The target was a carrier domain-containing protein from Nocardia, possibly a single domain of it: MTSQSLRTDELWKSVVEVISREFDVPADALEPETLLLHIEGADSIKQLRAVTQLEHMFGVTLMTAAVPPAQSLSDLVTQIGGLREANGGQ

The starting design was an 80-residue helical minibinder: SKYVKEMKEIKDVILELFEENYGELKGFDEIYKELKKELDEVYNAFKSEGEITAEKFQEYLMKLFEIFHKAINKIKELNN

Computed backbone of the complex, before any changes:
């Protein structure tokens, strides 16, 4: 188990927790390939809340011209991971 | 219109989230007041558009996000 592998697993768990809470769905219903728009009850306000909480939690900026909206949970995790690494590996 | 109602709701949620995440930090009151003023100005300009299209909605939404991120950067700098 490497430091990078451990961080990716913790990142996934954190993202799943936020999505589960903000979209009001069970965490075990969320998979890496889950499309955000396909989550039951998805709307722009839930997405705004989730994105903002993730920005705050990880110290990153999402939903800009350079960081387009993620389609899947794995894409979202990859975006956040890449942005954290660019900020000097917090 | 549906777009105007949604834009207002987004503006209000941005203010709520800013307070939730940064409400206990130094400078919150001043930055929140500025954030609200700027968001209200963008929202009022959006309401005043003659033709409100999906393209205009997206344009103004990005303006709200830019204002929001500016407020976040300001409060982070004050508390760095």
């Amino acid at each position: 188990m490497t430091s990078q592998s451990l961080r990716t697993d913790e990142l996934w768990k954190s993202v799943v927790e936020v999505i589960s809470r903000e979209f009001d769905v069970p965490a075990d219903a969320l998979e890496p390939e889950t499309l955000l728009l396909h989550i039951e009850g998805a709307d722009s306000i839930k997405q705004l809340r989730a994105v903002t909480q993730l920005e705050h939690m990880f110290g990153v900026t999402l939903m800009t011209a350079a960081v387009p909206p993620a389609q899947s949970l794995s894409d979202l995790v990859t975006q956040i991971g890449g942005l954290r690494e660019a900020n000097g590996g917090q | 219109s549906k777009y105007v109602k949604e834009m207002k709701e987004i503006k209000d949620v941005i203010l709520e989230l800013f307070e939730e995440n940064y409400g206990e930090l130094k400078g919150f009151d001043e930055i929140y007041k500025e954030l609200k003023k700027e968001l209200d100005e963008v929202y009022n300009a959006f309401k005043s558009e003659g033709e409100i299209t999906a393209e205009k909605f997206q344009e103004y939404l990005m303006k709200l996000f830019e204002i929001f991120h500016k407020a976040i950067n300001k409060i982070k700098e004050l508390n760095n």

The site ran along a helical stretch of the target, taking in S44, I45, L48, R49, T52, Q53, E55 and H56, and continued into a loop from T61 to A65. Nothing was measured at the bench: every structure and every outcome here was computed.

The binder met this surface with its first and third helices. On helix 1, E6 hydrogen-bonded to the target's S44, E9 lay against I45, and V13 and L17 together covered I45, L48, R49 and T52. The binder's E16 formed a salt bridge with R49, while N21 and Y22 met the target's H56. On helix 3, M62 rested on the target's T64, F65 on L48 and M63, and F68 on T52, with H69 reaching E55 and T61. Each variant was made from the working design, meaning the best one so far, and compared with it.

The first variant combined E9→L with H69→L, and the pair was predicted to render the binder far less potent. In the starting design, E9 on helix 1 had touched the target's I45, and H69 on helix 3 had hydrogen-bonded to E55 while leaning on T61. The variant could not be placed on the target with confidence, so there were no new contacts to inspect. Leucine cannot hydrogen-bond to a carboxylate, which made position 69 a reasonable suspect, but the two replacements could not be separated. Neither was kept.

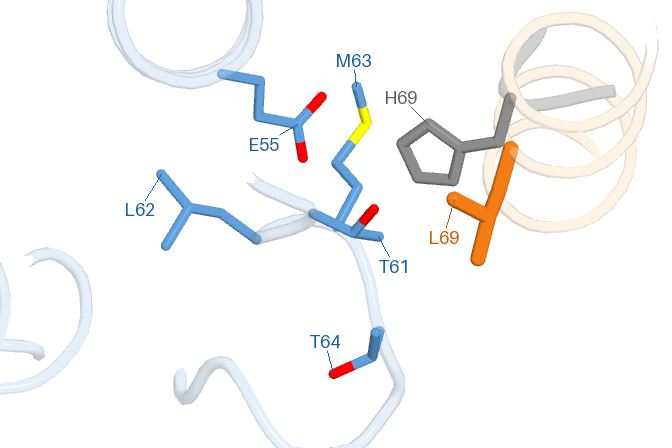
H69→L beside the target's E55 and T61 to T64, with the old side chain in gray, the new one in orange and target residues in blue. Each close-up shows one of several predicted models, with close polar atoms joined by dashes; the text counts only contacts that most of the models share.

Under Y22→M, the predicted affinity moved downward. The tyrosine, on helix 1, had both lain against the target's H56 and hydrogen-bonded to it. Methionine kept no steady contact with the target, and the binder's E9 also came away from I45. A flexible thioether was probably a poor substitute for a ring and hydroxyl next to a histidine, and Y22 stayed.

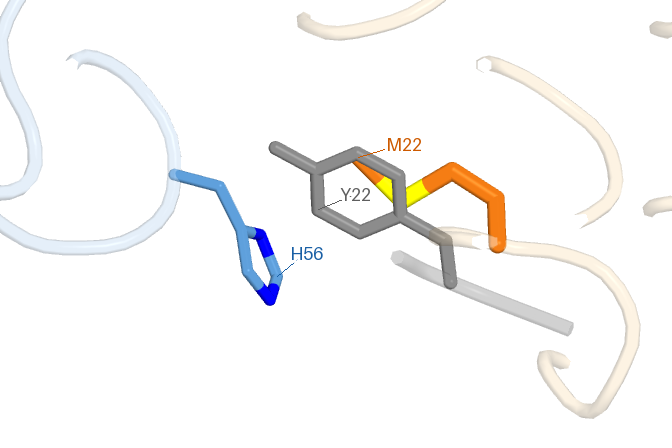
Y22→M and the target's H56.

What N21→T and H69→K did together was sharply reduce predicted binding. The asparagine on helix 1 had rested on the target's H56, and the histidine had engaged E55 and T61, but the variant gave no dependable model of the complex. A lysine might have been expected to pair with E55, while a β-branched threonine tends to sit poorly in a helix. Without a structure or either replacement alone, the cause remained open, and the starting design stood.

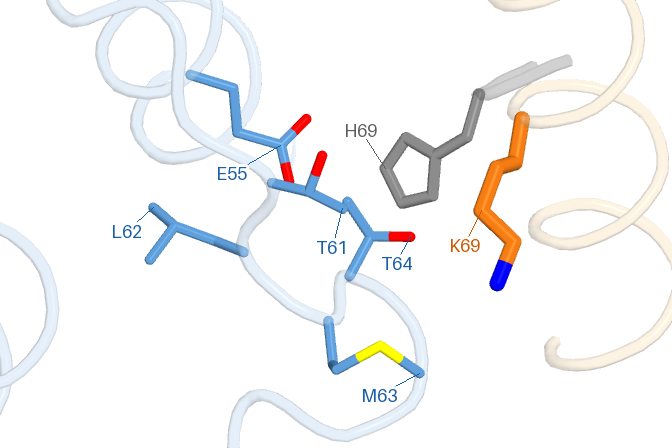
H69→K near the target's E55 and loop residues T61 to T64.

With E16→K, modelled engagement of the target waned severely. The glutamate on helix 1 had formed a salt bridge with the target's R49, and after this single replacement no convincing binding mode emerged. The likeliest reading was electrostatic: the charge reversal removed an attraction and put a positive side chain opposite an arginine. E16 was retained.

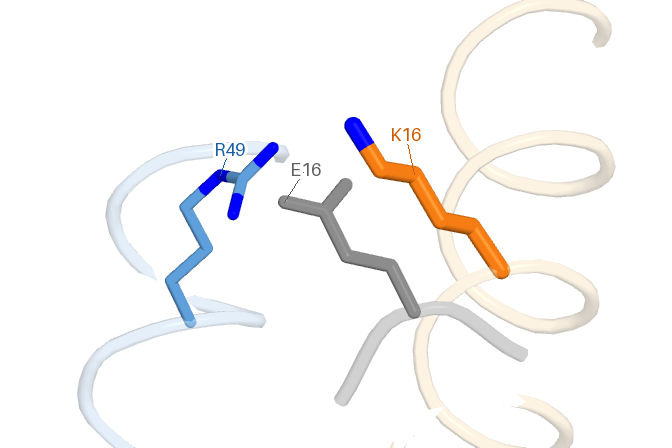
E16→K and the target's R49.

N21→L was predicted to make the binder more potent. The leucine lay against the target's H56, just as the asparagine had. Because the amide had made no hydrogen bond to the target, a nonpolar side chain of similar size may have covered the imidazole at a lower cost in shed water, and leucine also favors helices more. The gain came even though the binder's E9 lost contact with I45. This variant became the working design.

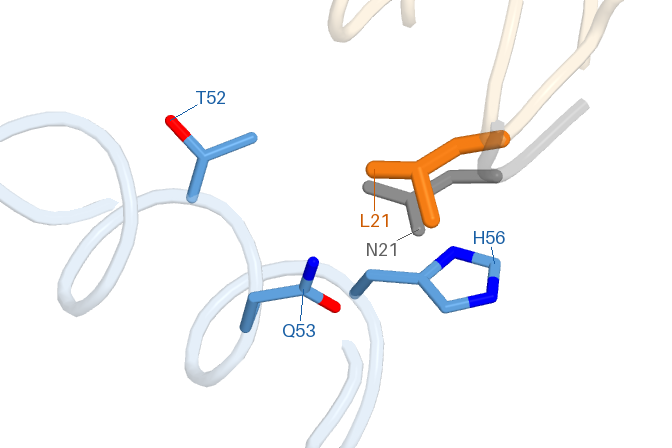
N21→L with the target's T52, Q53 and H56.

Under H69→Y, the computed affinity fell. Like the histidine, the tyrosine hydrogen-bonded to the target's E55 and touched T61. It also lay against E55 and M63 and made a hydrogen bond to the M63 backbone, while the binder's M62 picked up the target's A65. The interface looked richer, so the contacts did not account for the decline. The working design kept H69.

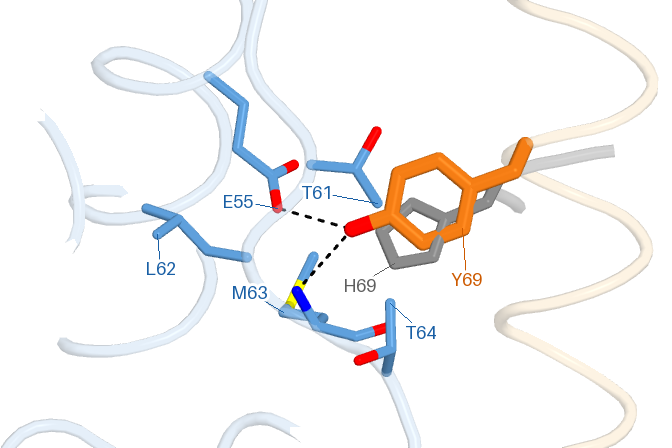
H69→Y among the target's E55, T61, L62, M63 and T64.

What L35→M did was leave predicted binding about where it had been. This position lay on helix 2, away from the interface, and neither leucine nor methionine made steady contact with the target. An exchange between similar hydrophobic residues was apparently tolerated there, but it was not carried forward.

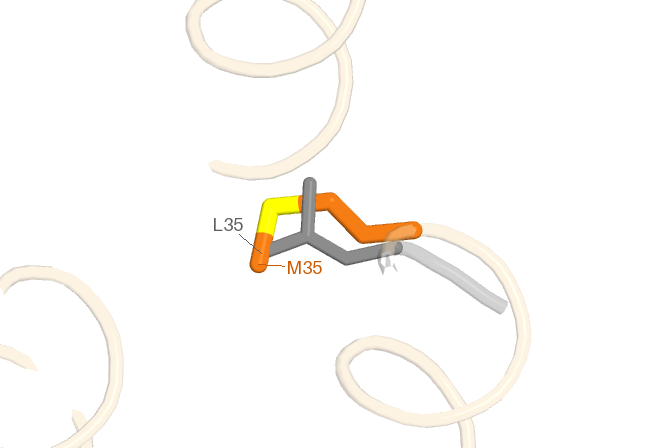
L35→M, with no target residue near enough to be drawn.

With M62→L, computed engagement of the target persisted essentially unchanged. Both side chains, projecting from helix 3, rested on T64 in the target's loop. That contact seemed to need only a medium-sized nonpolar group, with little preference between a flexible chain and a branched one. M62 remained.

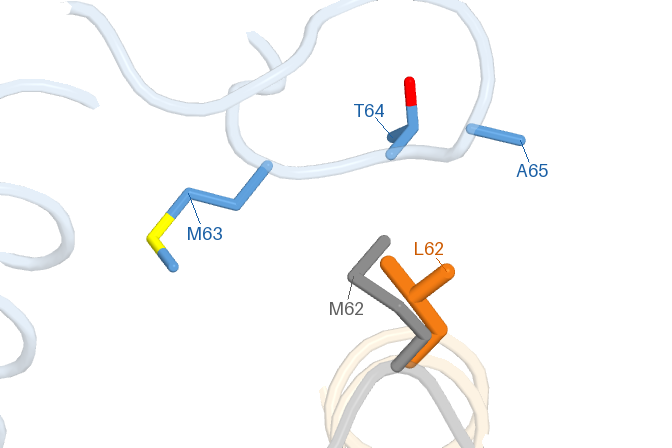
M62→L facing the target's M63, T64 and A65.

F68→Y was predicted to leave the binder less potent than the working design. The ring on helix 3 still sat on the target's T52, and elsewhere the binder's Y22 settled against H56. The added hydroxyl gained no hydrogen bond to the target, although E55 was nearby. It may have introduced a polar group with nothing to compensate for its lost water, and the replacement was dropped.

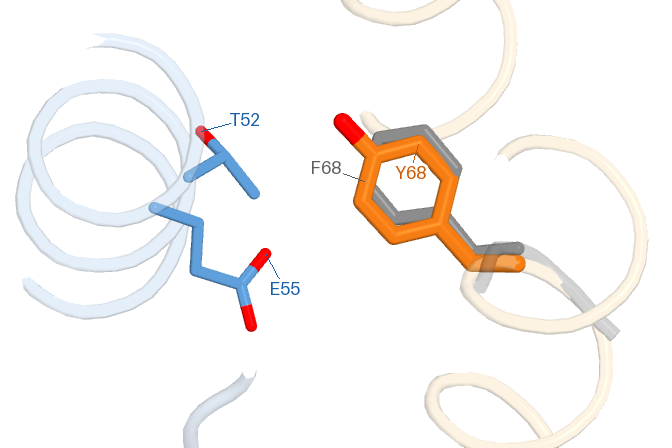
F68→Y beside the target's T52 and E55.

Under F68→R, the predicted affinity hardly moved. The chemistry changed considerably, however: where phenylalanine had simply lain on the target's T52, arginine hydrogen-bonded to it and formed a salt bridge with E55. The polar interactions apparently made up for the lost ring, suggesting that this position did not have to be hydrophobic. With no clear advantage to arginine, the working design kept F68.

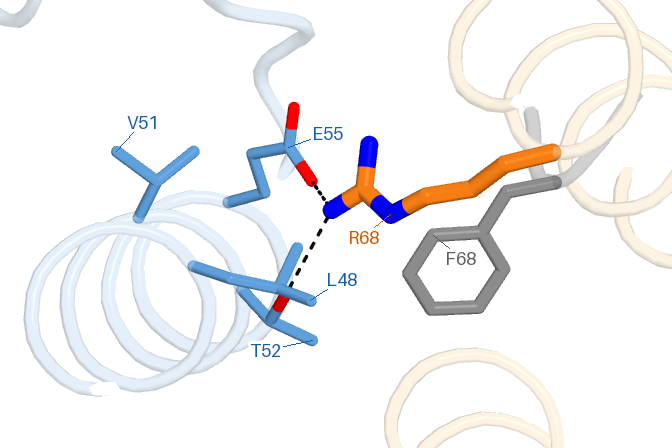
F68→R with the target's L48, V51, T52 and E55.

What V13→M did was reduce predicted binding. Valine, in the middle of helix 1, had nestled among the target's I45, L48 and R49, and methionine touched the same residues. The contacts alone therefore gave no explanation. Possibly the compact valine already filled the space, leaving a longer chain to crowd it without finding another partner. V13 stayed.

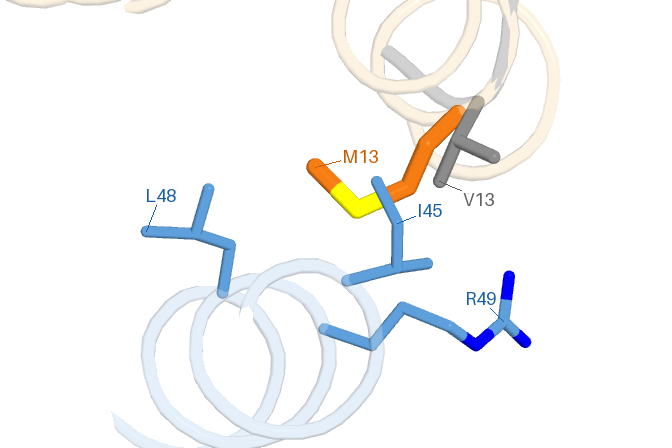
V13→M against the target's I45, L48 and R49.

When Y22→K was combined with F65→R, modelled engagement of the target fell away steeply. In the working design Y22 only grazed the target's H56, whereas F65 on helix 3 lay against L48 and M63. No reliable complex was obtained for the variant. Putting a charge against those hydrophobic side chains seemed the more likely problem, but the lysine could have contributed too. Both replacements were discarded.

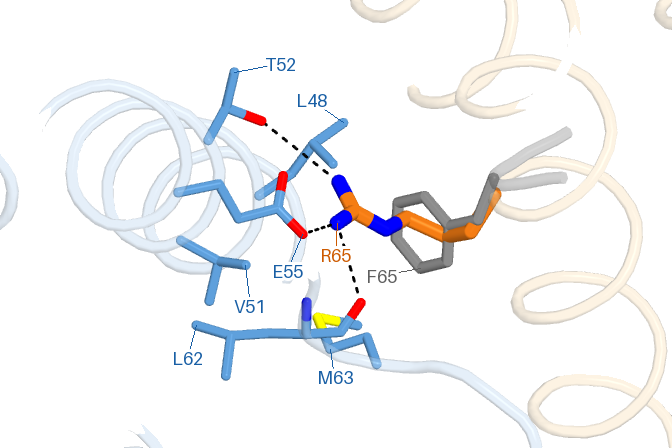
F65→R near the target's L48, V51, T52, E55, L62 and M63.

I10→M together with V13→M was predicted to make the binder less potent. On helix 1, I10 had touched the target's I45, and methionine extended that contact to S44 and L48, while M13 kept the same partners as valine. The salt bridge between the binder's E16 and the target's R49 was lost, perhaps because the longer side chains shifted the helix. Since V13→M had already been unfavorable alone, the decline could not be pinned on I10→M. The working design was unchanged.

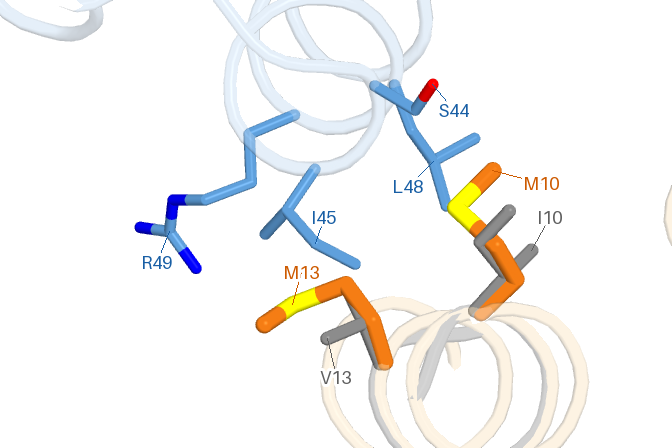
I10→M and V13→M beside the target's S44, I45, L48 and R49.

Under L17→M, the predicted affinity moved upward. Leucine had contacted the target's L48, R49 and T52, and methionine gave up L48 to reach Q53 while keeping the others. Farther along helix 1, L21 gained contact with the target's T52 and Y22 came to rest on H56. The unbranched chain may have fitted better along these polar side chains and let this end of the helix seat more closely. The working design now carried M17 and L21.

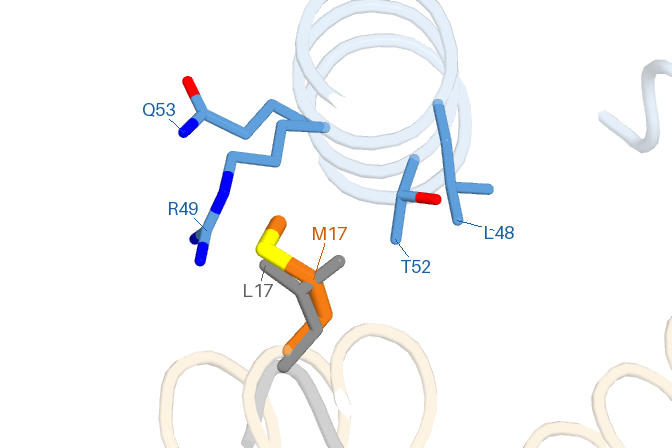
L17→M with the target's L48, R49, T52 and Q53.

What H69→Y did on this new background was again reduce predicted binding. As before, tyrosine preserved the histidine's hydrogen bond to the target's E55 and its contact with T61, and added packing against E55 and M63 and a hydrogen bond to the M63 backbone. Once more, nothing in those contacts explained the loss, and H69 was retained.

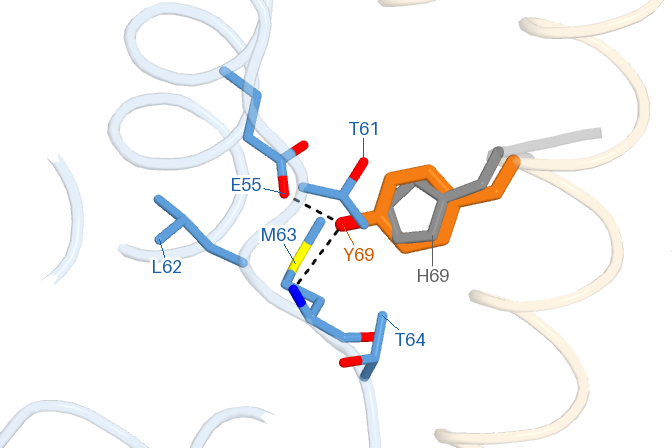
H69→Y next to the target's E55 and the T61 to T64 loop.

With F68→K and H69→Y together, predicted engagement of the target intensified. Lysine exchanged the phenylalanine's packing on the target's T52 for a hydrogen bond to T52 and a salt bridge with E55, much as arginine had. Tyrosine made its earlier contacts and now also reached T64. On helix 1, I10 gained the target's L48, while L21 let go of T52.

This variant differed from the preceding one only at position 68, so F68→K turned an unfavorable result into a favorable one when Y69 was present. Perhaps a slender lysine let the tyrosine settle against the loop better than a neighboring ring did. Lysine was never tried with H69, so whether it needed the tyrosine was unknown. Both replacements were kept.

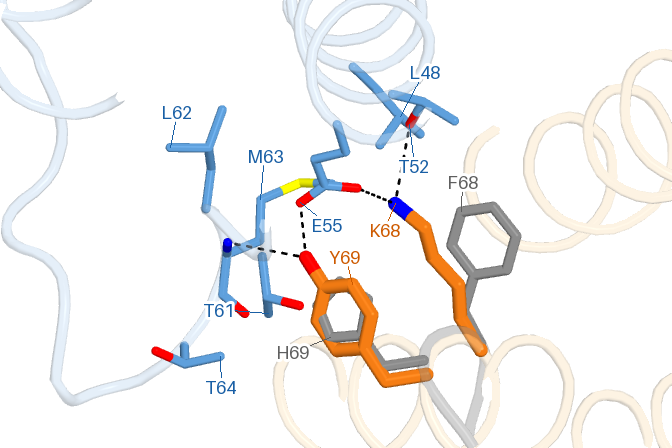
F68→K and H69→Y with the target's L48, T52, E55 and T61 to T64.

That variant was the best of the run, carrying L17→M, N21→L, F68→K and H69→Y: SKYVKEMKEIKDVILEMFEELYGELKGFDEIYKELKKELDEVYNAFKSEGEITAEKFQEYLMKLFEIKYKAINKIKELNN

It was predicted to bind far better than the starting design, and its interface was modelled with confidence. In that model, the binder's E9 again touched the target's I45, and E20 joined E16 in pairing with R49.

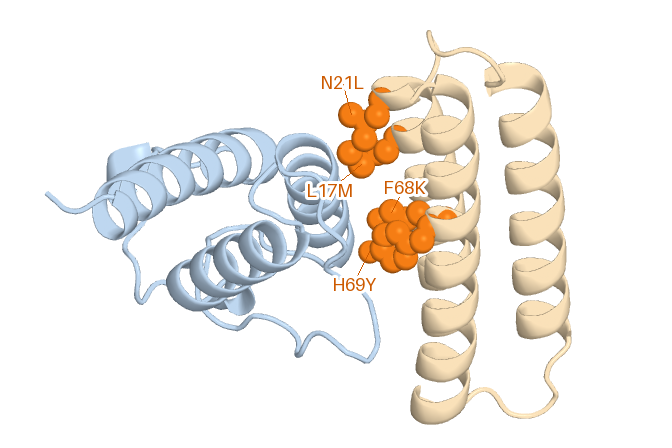
The final complex, with the target in pale blue, the binder in pale orange and the side chains that differ from the start as orange spheres.

Taken together, the predictions favored a nonpolar center flanked by matched charges. Over the target's I45, L48 and M63, that meant keeping the binder's I10, a compact valine at 13 and phenylalanine at 65, with E6 bonding to S44 at the edge. The target's R49 called for an acidic residue at 16, accompanied by E20. Methionine at 17 suited the surface of R49, T52 and Q53, and H56 was best served by leucine at 21 and tyrosine at 22. At T52 and E55, the preferred arrangement was lysine at 68 alongside tyrosine at 69, which reached into the loop, while either methionine or leucine served at 62.

The predictions argued against a positive charge at 16, methionine at 13 or 22, tyrosine at 68, and tyrosine at 69 while 68 remained phenylalanine. Arginine at 65 and leucine or lysine at 69 were also suspect, though each appeared only alongside another replacement. Additional contacts were not enough in themselves: the favored side chains seemed to be those that suited both the target surface and their neighbors on the binder.